# Reading side-chain changes in a minibinder against a bacterial pathogenicity locus protein

The starting design is a helical, 66-residue minibinder that rests its second and third helices, and the loop between them, against a bacterial protein annotated as "Pathogenicity locus".

Target sequence, possibly one domain of the protein: MSDTNKETVLKALQKIPGVGKAIAQDLWELGFRSVEELKNRDPKELYRALCAQKGMPVDRCMLYVFRCAVYYASNTTYDPELLKWWNWKDRRQN

Starting design: RRFRLLRLFRRFLRRFRPEAVEYFDYFFEDLGVIETDEAELEAIRAFAEDHPGDFTAEFMRWLRRL

Computed backbone of the complex, before any changes:
Amino acid sequence: MSDTNKETVLKALQKIPGVGKAIAQDLWELGFRSVEELKNRDPKELYRALCAQKGMPVDRCMLYVFRCAVYYASNTTYDPELLKWWNWKDRRQN
Amino acid sequence: RRFRLLRLFRRFLRRFRPEAVEYFDYFFEDLGVIETDEAELEAIRAFAEDHPGDFTAEFMRWLRRL
């Protein structure tokens, strides 16, 4: 595969609400090559995979970003409030 | 332009919680869904509540002294 695919993939991943350049790079390193590949994934599994790859616990807000990203990838119409990653907070986890 | 509270919050973090600046920059790189001052404040509050020490009150006190 040519390198032209990486830049195109990173730009596509950045269309996900809350995903900028840094988070798009993290998704690339986890093996994602399209927004569609996030469809119906488990956000907790994505969070754990990222923690494992970085060798340390990642900031909790990343779980909220993954919840929002899976929602975005799994639908074609959207509640505007659910495109705000901070609305995917889980207050009941201890 | 817009995002005045986010810019002030980043200044607050840089001064008082410099270890959080990297996380702030990471999560607030995409501002496309922040359309109002209310959403801006909501995002700041959510970020502050999930970090050690919950510094929302400190930020608000700092703002009043500016």

On the binder's second helix, Tyr26 hydrogen-bonds to target Asp26, while Phe27 fills a largely hydrophobic patch around target Met62 and Trp85. Binder loop residues Glu29 and Asp30 hydrogen-bond to the target backbone. Binder Val33, Ile34, Ala43 and Ala46 gather around target Trp86.

Every structure and outcome discussed here comes from computational prediction, with nothing measured. Each design is compared with the working design, meaning the best one so far.

## Phe27 to Pro, Ala43 to Leu and Ala46 to Phe

Together these mutations are predicted to be very harmful. The binder can no longer be placed reliably, so its new contacts are unknown. Proline may disrupt the second helix, and two larger side chains may crowd target Trp86, but the blame cannot be divided.

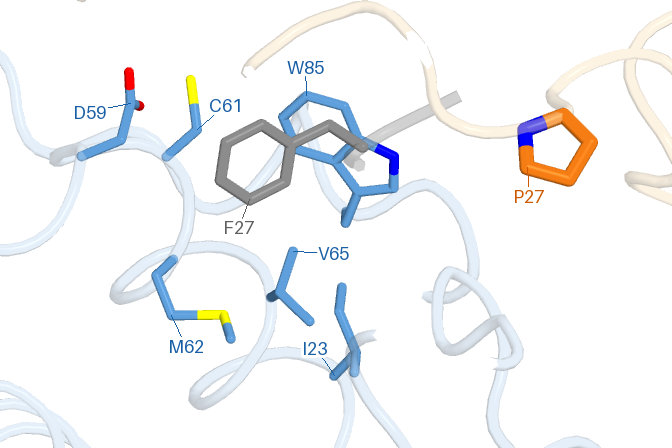
Phe27 to Pro, laid onto the earlier design's pose near target Cys61, Met62 and Trp85, with the old side chain gray, the new one orange and target residues blue. Only one of the repeated predictions is pictured each time, with dashes for its possible hydrogen bonds; the text goes by what most predictions agree on, which may be fewer bonds.

## His51 to Asn

Changing His51 to Asn is also predicted to be very harmful. Histidine lies against target Asp59 and hydrogen-bonds to it, whereas the variant has no dependable binding pose. Asparagine can donate hydrogen bonds too, but may lack the reach or shape needed here.

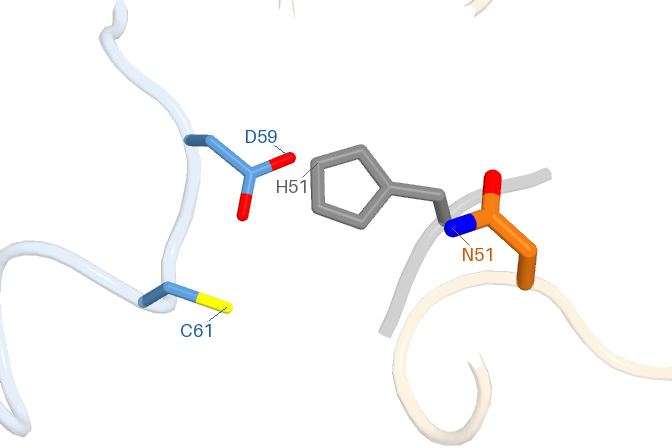
His51 to Asn beside target Asp59 and Cys61.

## Phe3 to Gly, Phe27 to Ile and Asp30 to Asn

This combination is predicted to be harmless but brings no gain, so the starting design stays. Binder position 3 makes no lasting target contact either way. Ile27 keeps the phenylalanine's partners except target Val65, and Asn30 trades a backbone hydrogen bond at target Gly18 for bonds at Gln14 and Val19. A neutral total can hide opposing effects.

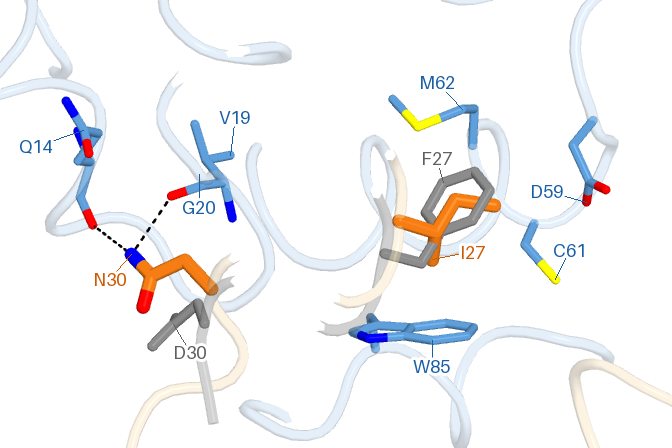
Phe27 to Ile and Asp30 to Asn, with target Gln14, Val19, Met62 and Trp85.

## Ala39 to Asp

Ala39 to Asp is predicted to be helpful and enters the working design. Alanine, on the third helix, only grazes target Lys84 and Trp86. Aspartate packs against both and forms a salt bridge with the lysine, so the gain plausibly combines closer fit with complementary charge.

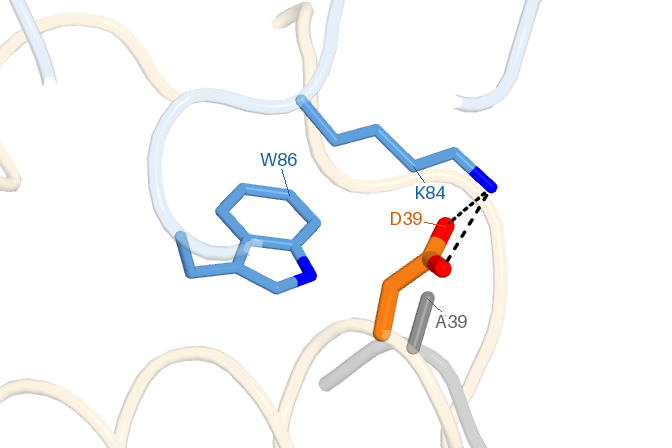
Ala39 to Asp next to target Lys84 and Trp86.

## Asp39 to Ile

At the same position, Asp39 to Ile is predicted to be severely harmful. No reliable pose emerges. Isoleucine cannot pair with the charge of target Lys84, and its branched shape may fit poorly beside target Trp86.

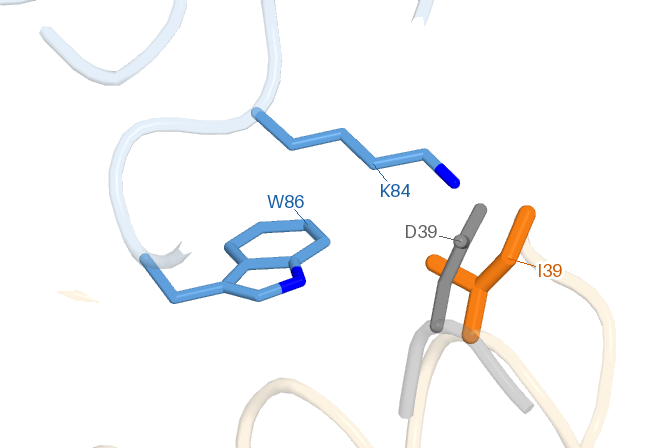
Asp39 to Ile, with target Lys84 and Trp86.

## Ala46 to Val

The prediction for Ala46 to Val is a helpful change, and it is carried forward. Alanine touches only target Trp86, while valine also reaches target Tyr64 and Lys89. A little more hydrocarbon on the third helix probably fills spare room. Elsewhere, binder Glu35 gains a salt bridge to target Lys84.

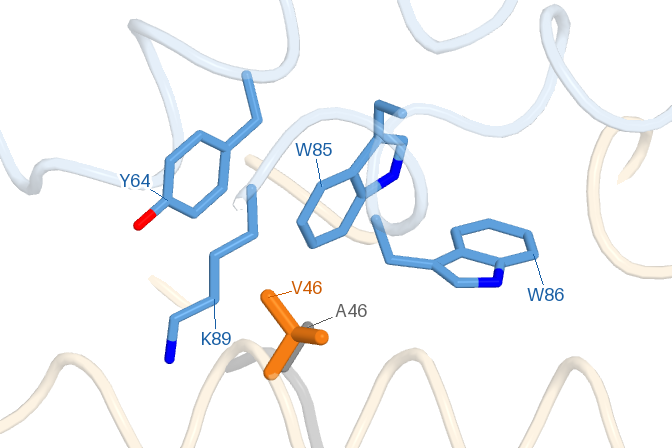
Ala46 to Val among target Tyr64, Trp85, Trp86 and Lys89.

## Asp39 to Glu

Lengthening Asp39 to Glu is predicted to be very harmful. Glutamate retains the salt bridge to target Lys84 and, like aspartate, sits near the negative charge of target Glu81. However, it loses the packing against target Lys84 and Trp86, and binder Glu35 loses its salt bridge. Charge alone appears insufficient here.

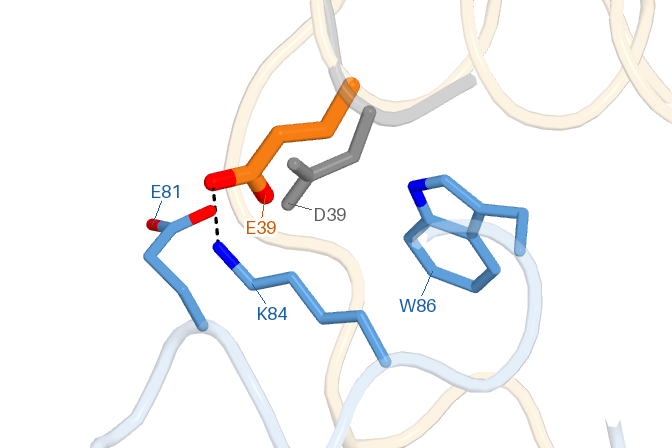
Asp39 to Glu near target Glu81, Lys84 and Trp86.

## Phe28 to Tyr, Glu29 to Asn and Glu42 to Thr

As a group, these mutations are predicted to be strongly harmful. Tyr28 still touches target Trp85, and Thr42 still touches target Trp86. Asn29 loses the backbone hydrogen bonds to target Lys21 and Ala22, binder Phe27 loses contact with target Trp85, and the binder's Glu35 salt bridge disappears. No single mutation can be held responsible.

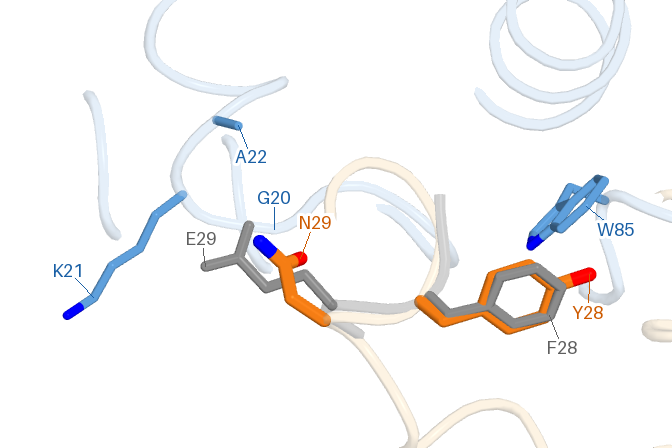
Glu29 to Asn and Phe28 to Tyr, with target Gly20, Lys21, Ala22 and Trp85.

## Phe27 to Ala

Trimming Phe27 to Ala is predicted to be harmful. The ring contacts target Asp59, Cys61, Met62, Val65 and Trp85, whereas the methyl group merely brushes Cys61 and Trp85. The likely cost is an underfilled hydrophobic patch.

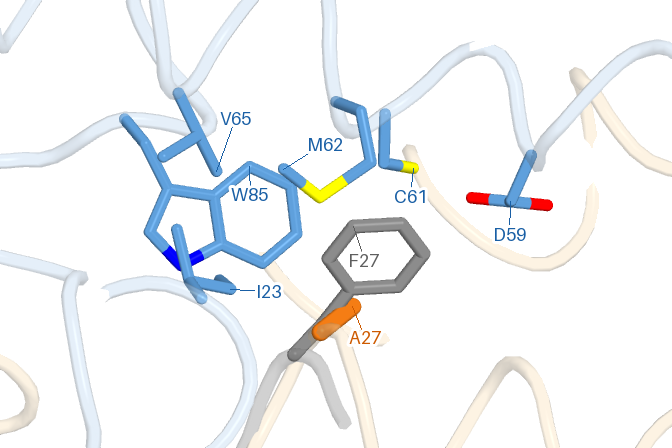
Phe27 to Ala facing target Cys61, Met62, Val65 and Trp85.

## Glu29 to Gly

Glu29 to Gly is predicted to be harmless, and with nothing gained the working design keeps glutamate. Glycine gives up the backbone hydrogen bonds to target Lys21 and Ala22 and hardly reaches target Gly20. Those bonds therefore seem dispensable, which cautions against blaming their loss alone for the result of the Asn29 combination.

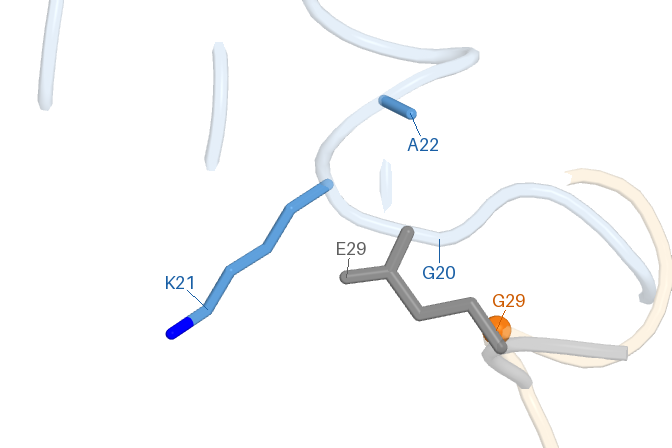
Glu29 to Gly alongside target Gly20, Lys21 and Ala22.

## Asp39 to Ala

Returning Asp39 to Ala is predicted to be very harmful. The salt bridge to target Lys84 goes, leaving only a faint touch on target Trp86. The binder loop also loses packing against target Pro17 and Gly18. Of the residues tried at position 39, only aspartate supplies both the charge pairing and the close packing, which may explain the preference.

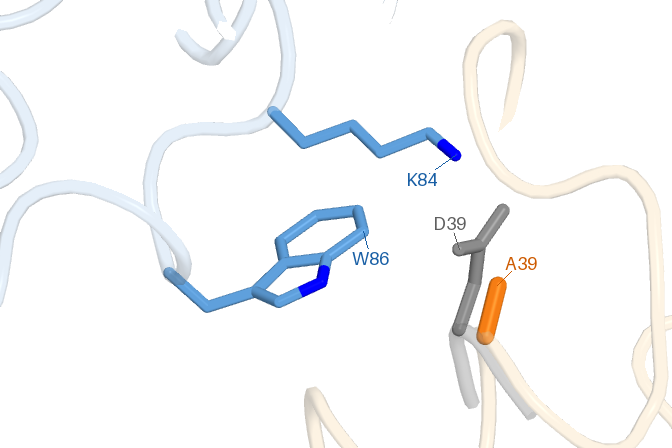
Asp39 to Ala beside target Lys84 and Trp86.

## Phe27 to Ile

On its own, Phe27 to Ile is predicted to be helpful, and the working design adopts it. Isoleucine lets go of target Val65 but, unlike alanine, stays packed against target Asp59, Cys61, Met62 and Trp85. Elsewhere, binder Asp39 is no longer close to target Glu81, possibly easing repulsion, while binder Glu35 loses its salt bridge.

The contacts do not clearly explain the gain. The earlier neutral result with Ile27 involved other mutations and a different working design.

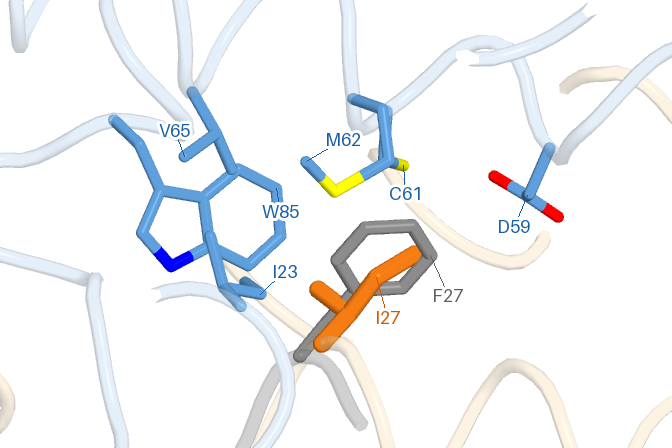
Phe27 to Ile among target Asp59, Cys61, Met62, Val65 and Trp85.

## Tyr23 to Asp, Asp37 to Glu and Glu42 to Ala

This set is predicted to be helpful, and all three mutations are kept. Ala42 packs against target Trp86, which glutamate only skims in the working design. Position 37 has no persistent target contact before or after.

Asp23 loses tyrosine's contact with target Val58 and its backbone hydrogen bond to target Pro57, and puts a negative charge beside target Asp59. That looks unfavorable, but binder Tyr26 now reaches target Lys54 and binder Asp30 reaches target Val19. The credit belongs to the set as a whole.

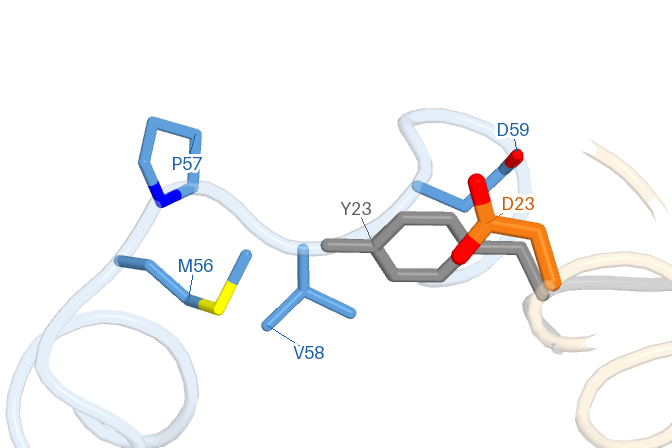
Tyr23 to Asp near target Met56, Pro57, Val58 and Asp59.

## Val33 to Met

Swapping Val33 to Met is predicted to be neutral, so valine stays. From the binder loop, methionine keeps the contacts with target Pro17 and Trp86 and adds Leu83 and Lys84. The cost of ordering a flexible side chain may offset the extra packing.

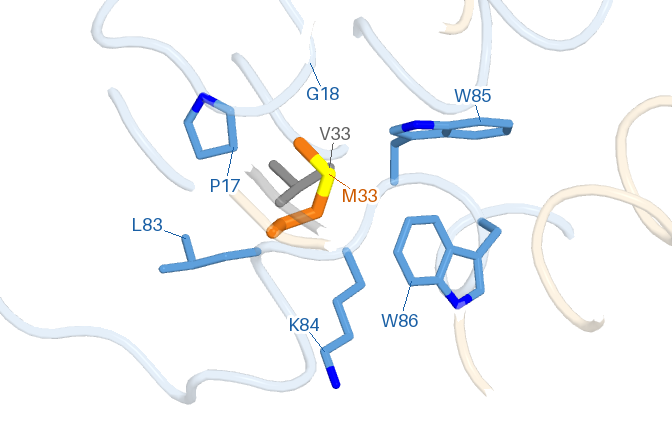
Val33 to Met, with target Pro17, Leu83, Lys84 and Trp86.

## Asp50 to Glu

Asp50 to Glu is predicted to be harmless, without enough benefit to be adopted. Both acids touch target Arg60 and hydrogen-bond to target Tyr64. Glutamate adds packing against that tyrosine and a salt bridge to target Lys89, perhaps worth little because binder Glu49 already pairs with this lysine.

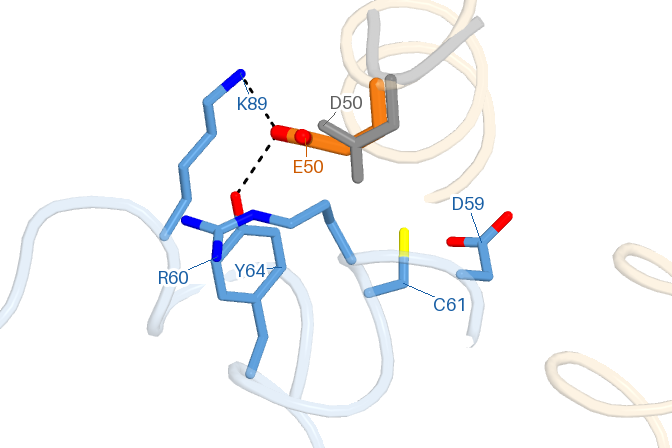
Asp50 to Glu near target Arg60, Tyr64 and Lys89.

## Ala42 to Val

Little change is predicted for Ala42 to Val, and alanine remains. Either side chain rests against target Trp86, so the added bulk finds no new partner. Binder Asp30 also loses its contact with target Val19.

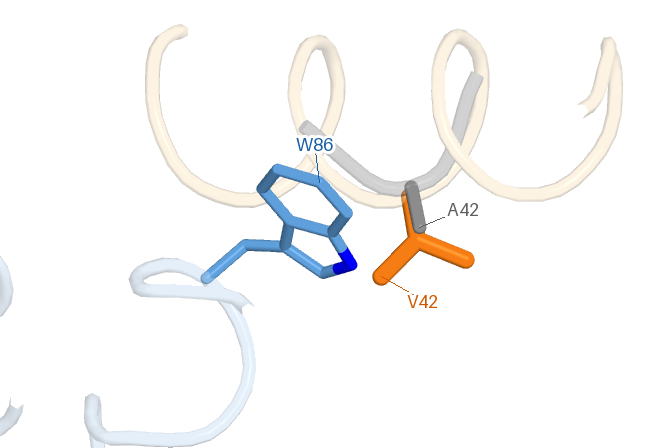
Ala42 to Val against target Trp86.

## What this target wants from a binder

The best design overall carries Tyr23 to Asp, Phe27 to Ile, Asp37 to Glu, Ala39 to Asp, Glu42 to Ala and Ala46 to Val. It is predicted to be far better than the start, with a confidently modelled interface.

Final design: RRFRLLRLFRRFLRRFRPEAVEDFDYIFEDLGVIETEEDELAAIRVFAEDHPGDFTAEFMRWLRRL

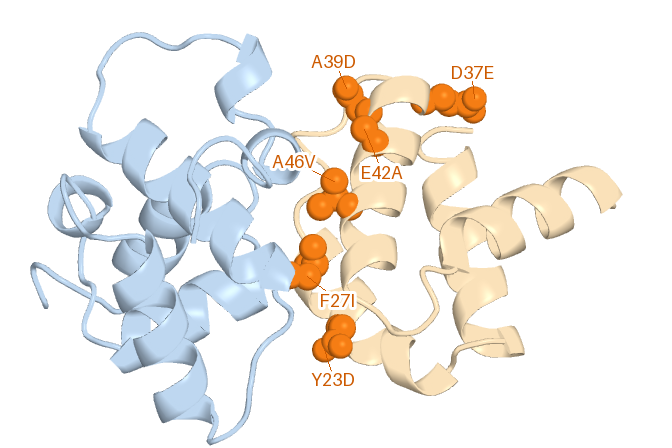
The whole final complex, with the target pale blue, the binder pale orange and side chains that differ from the start as orange spheres.

The predictions favor a hydrophobic surround for target Trp86, built from binder positions 33, 34, 42, 43 and 46, with valine preferred to alanine at 46. Position 27 needs hydrophobic bulk against target Met62 and Trp85, where isoleucine ranks above phenylalanine and alanine below it. Among polar contacts, they favor binder Asp39 against target Lys84 and binder His51 against target Asp59. Binder Tyr26 also sits in the interface, though it is never varied.

They argue against Ala, Ile or Glu at 39, Asn at 51, and the combinations Pro27/Leu43/Phe46 and Tyr28/Asn29/Thr42. Binder positions 29, 33, 42 and 50 tolerate the single mutations tried, but extra contacts at 33 and 50 bring no predicted gain in binding.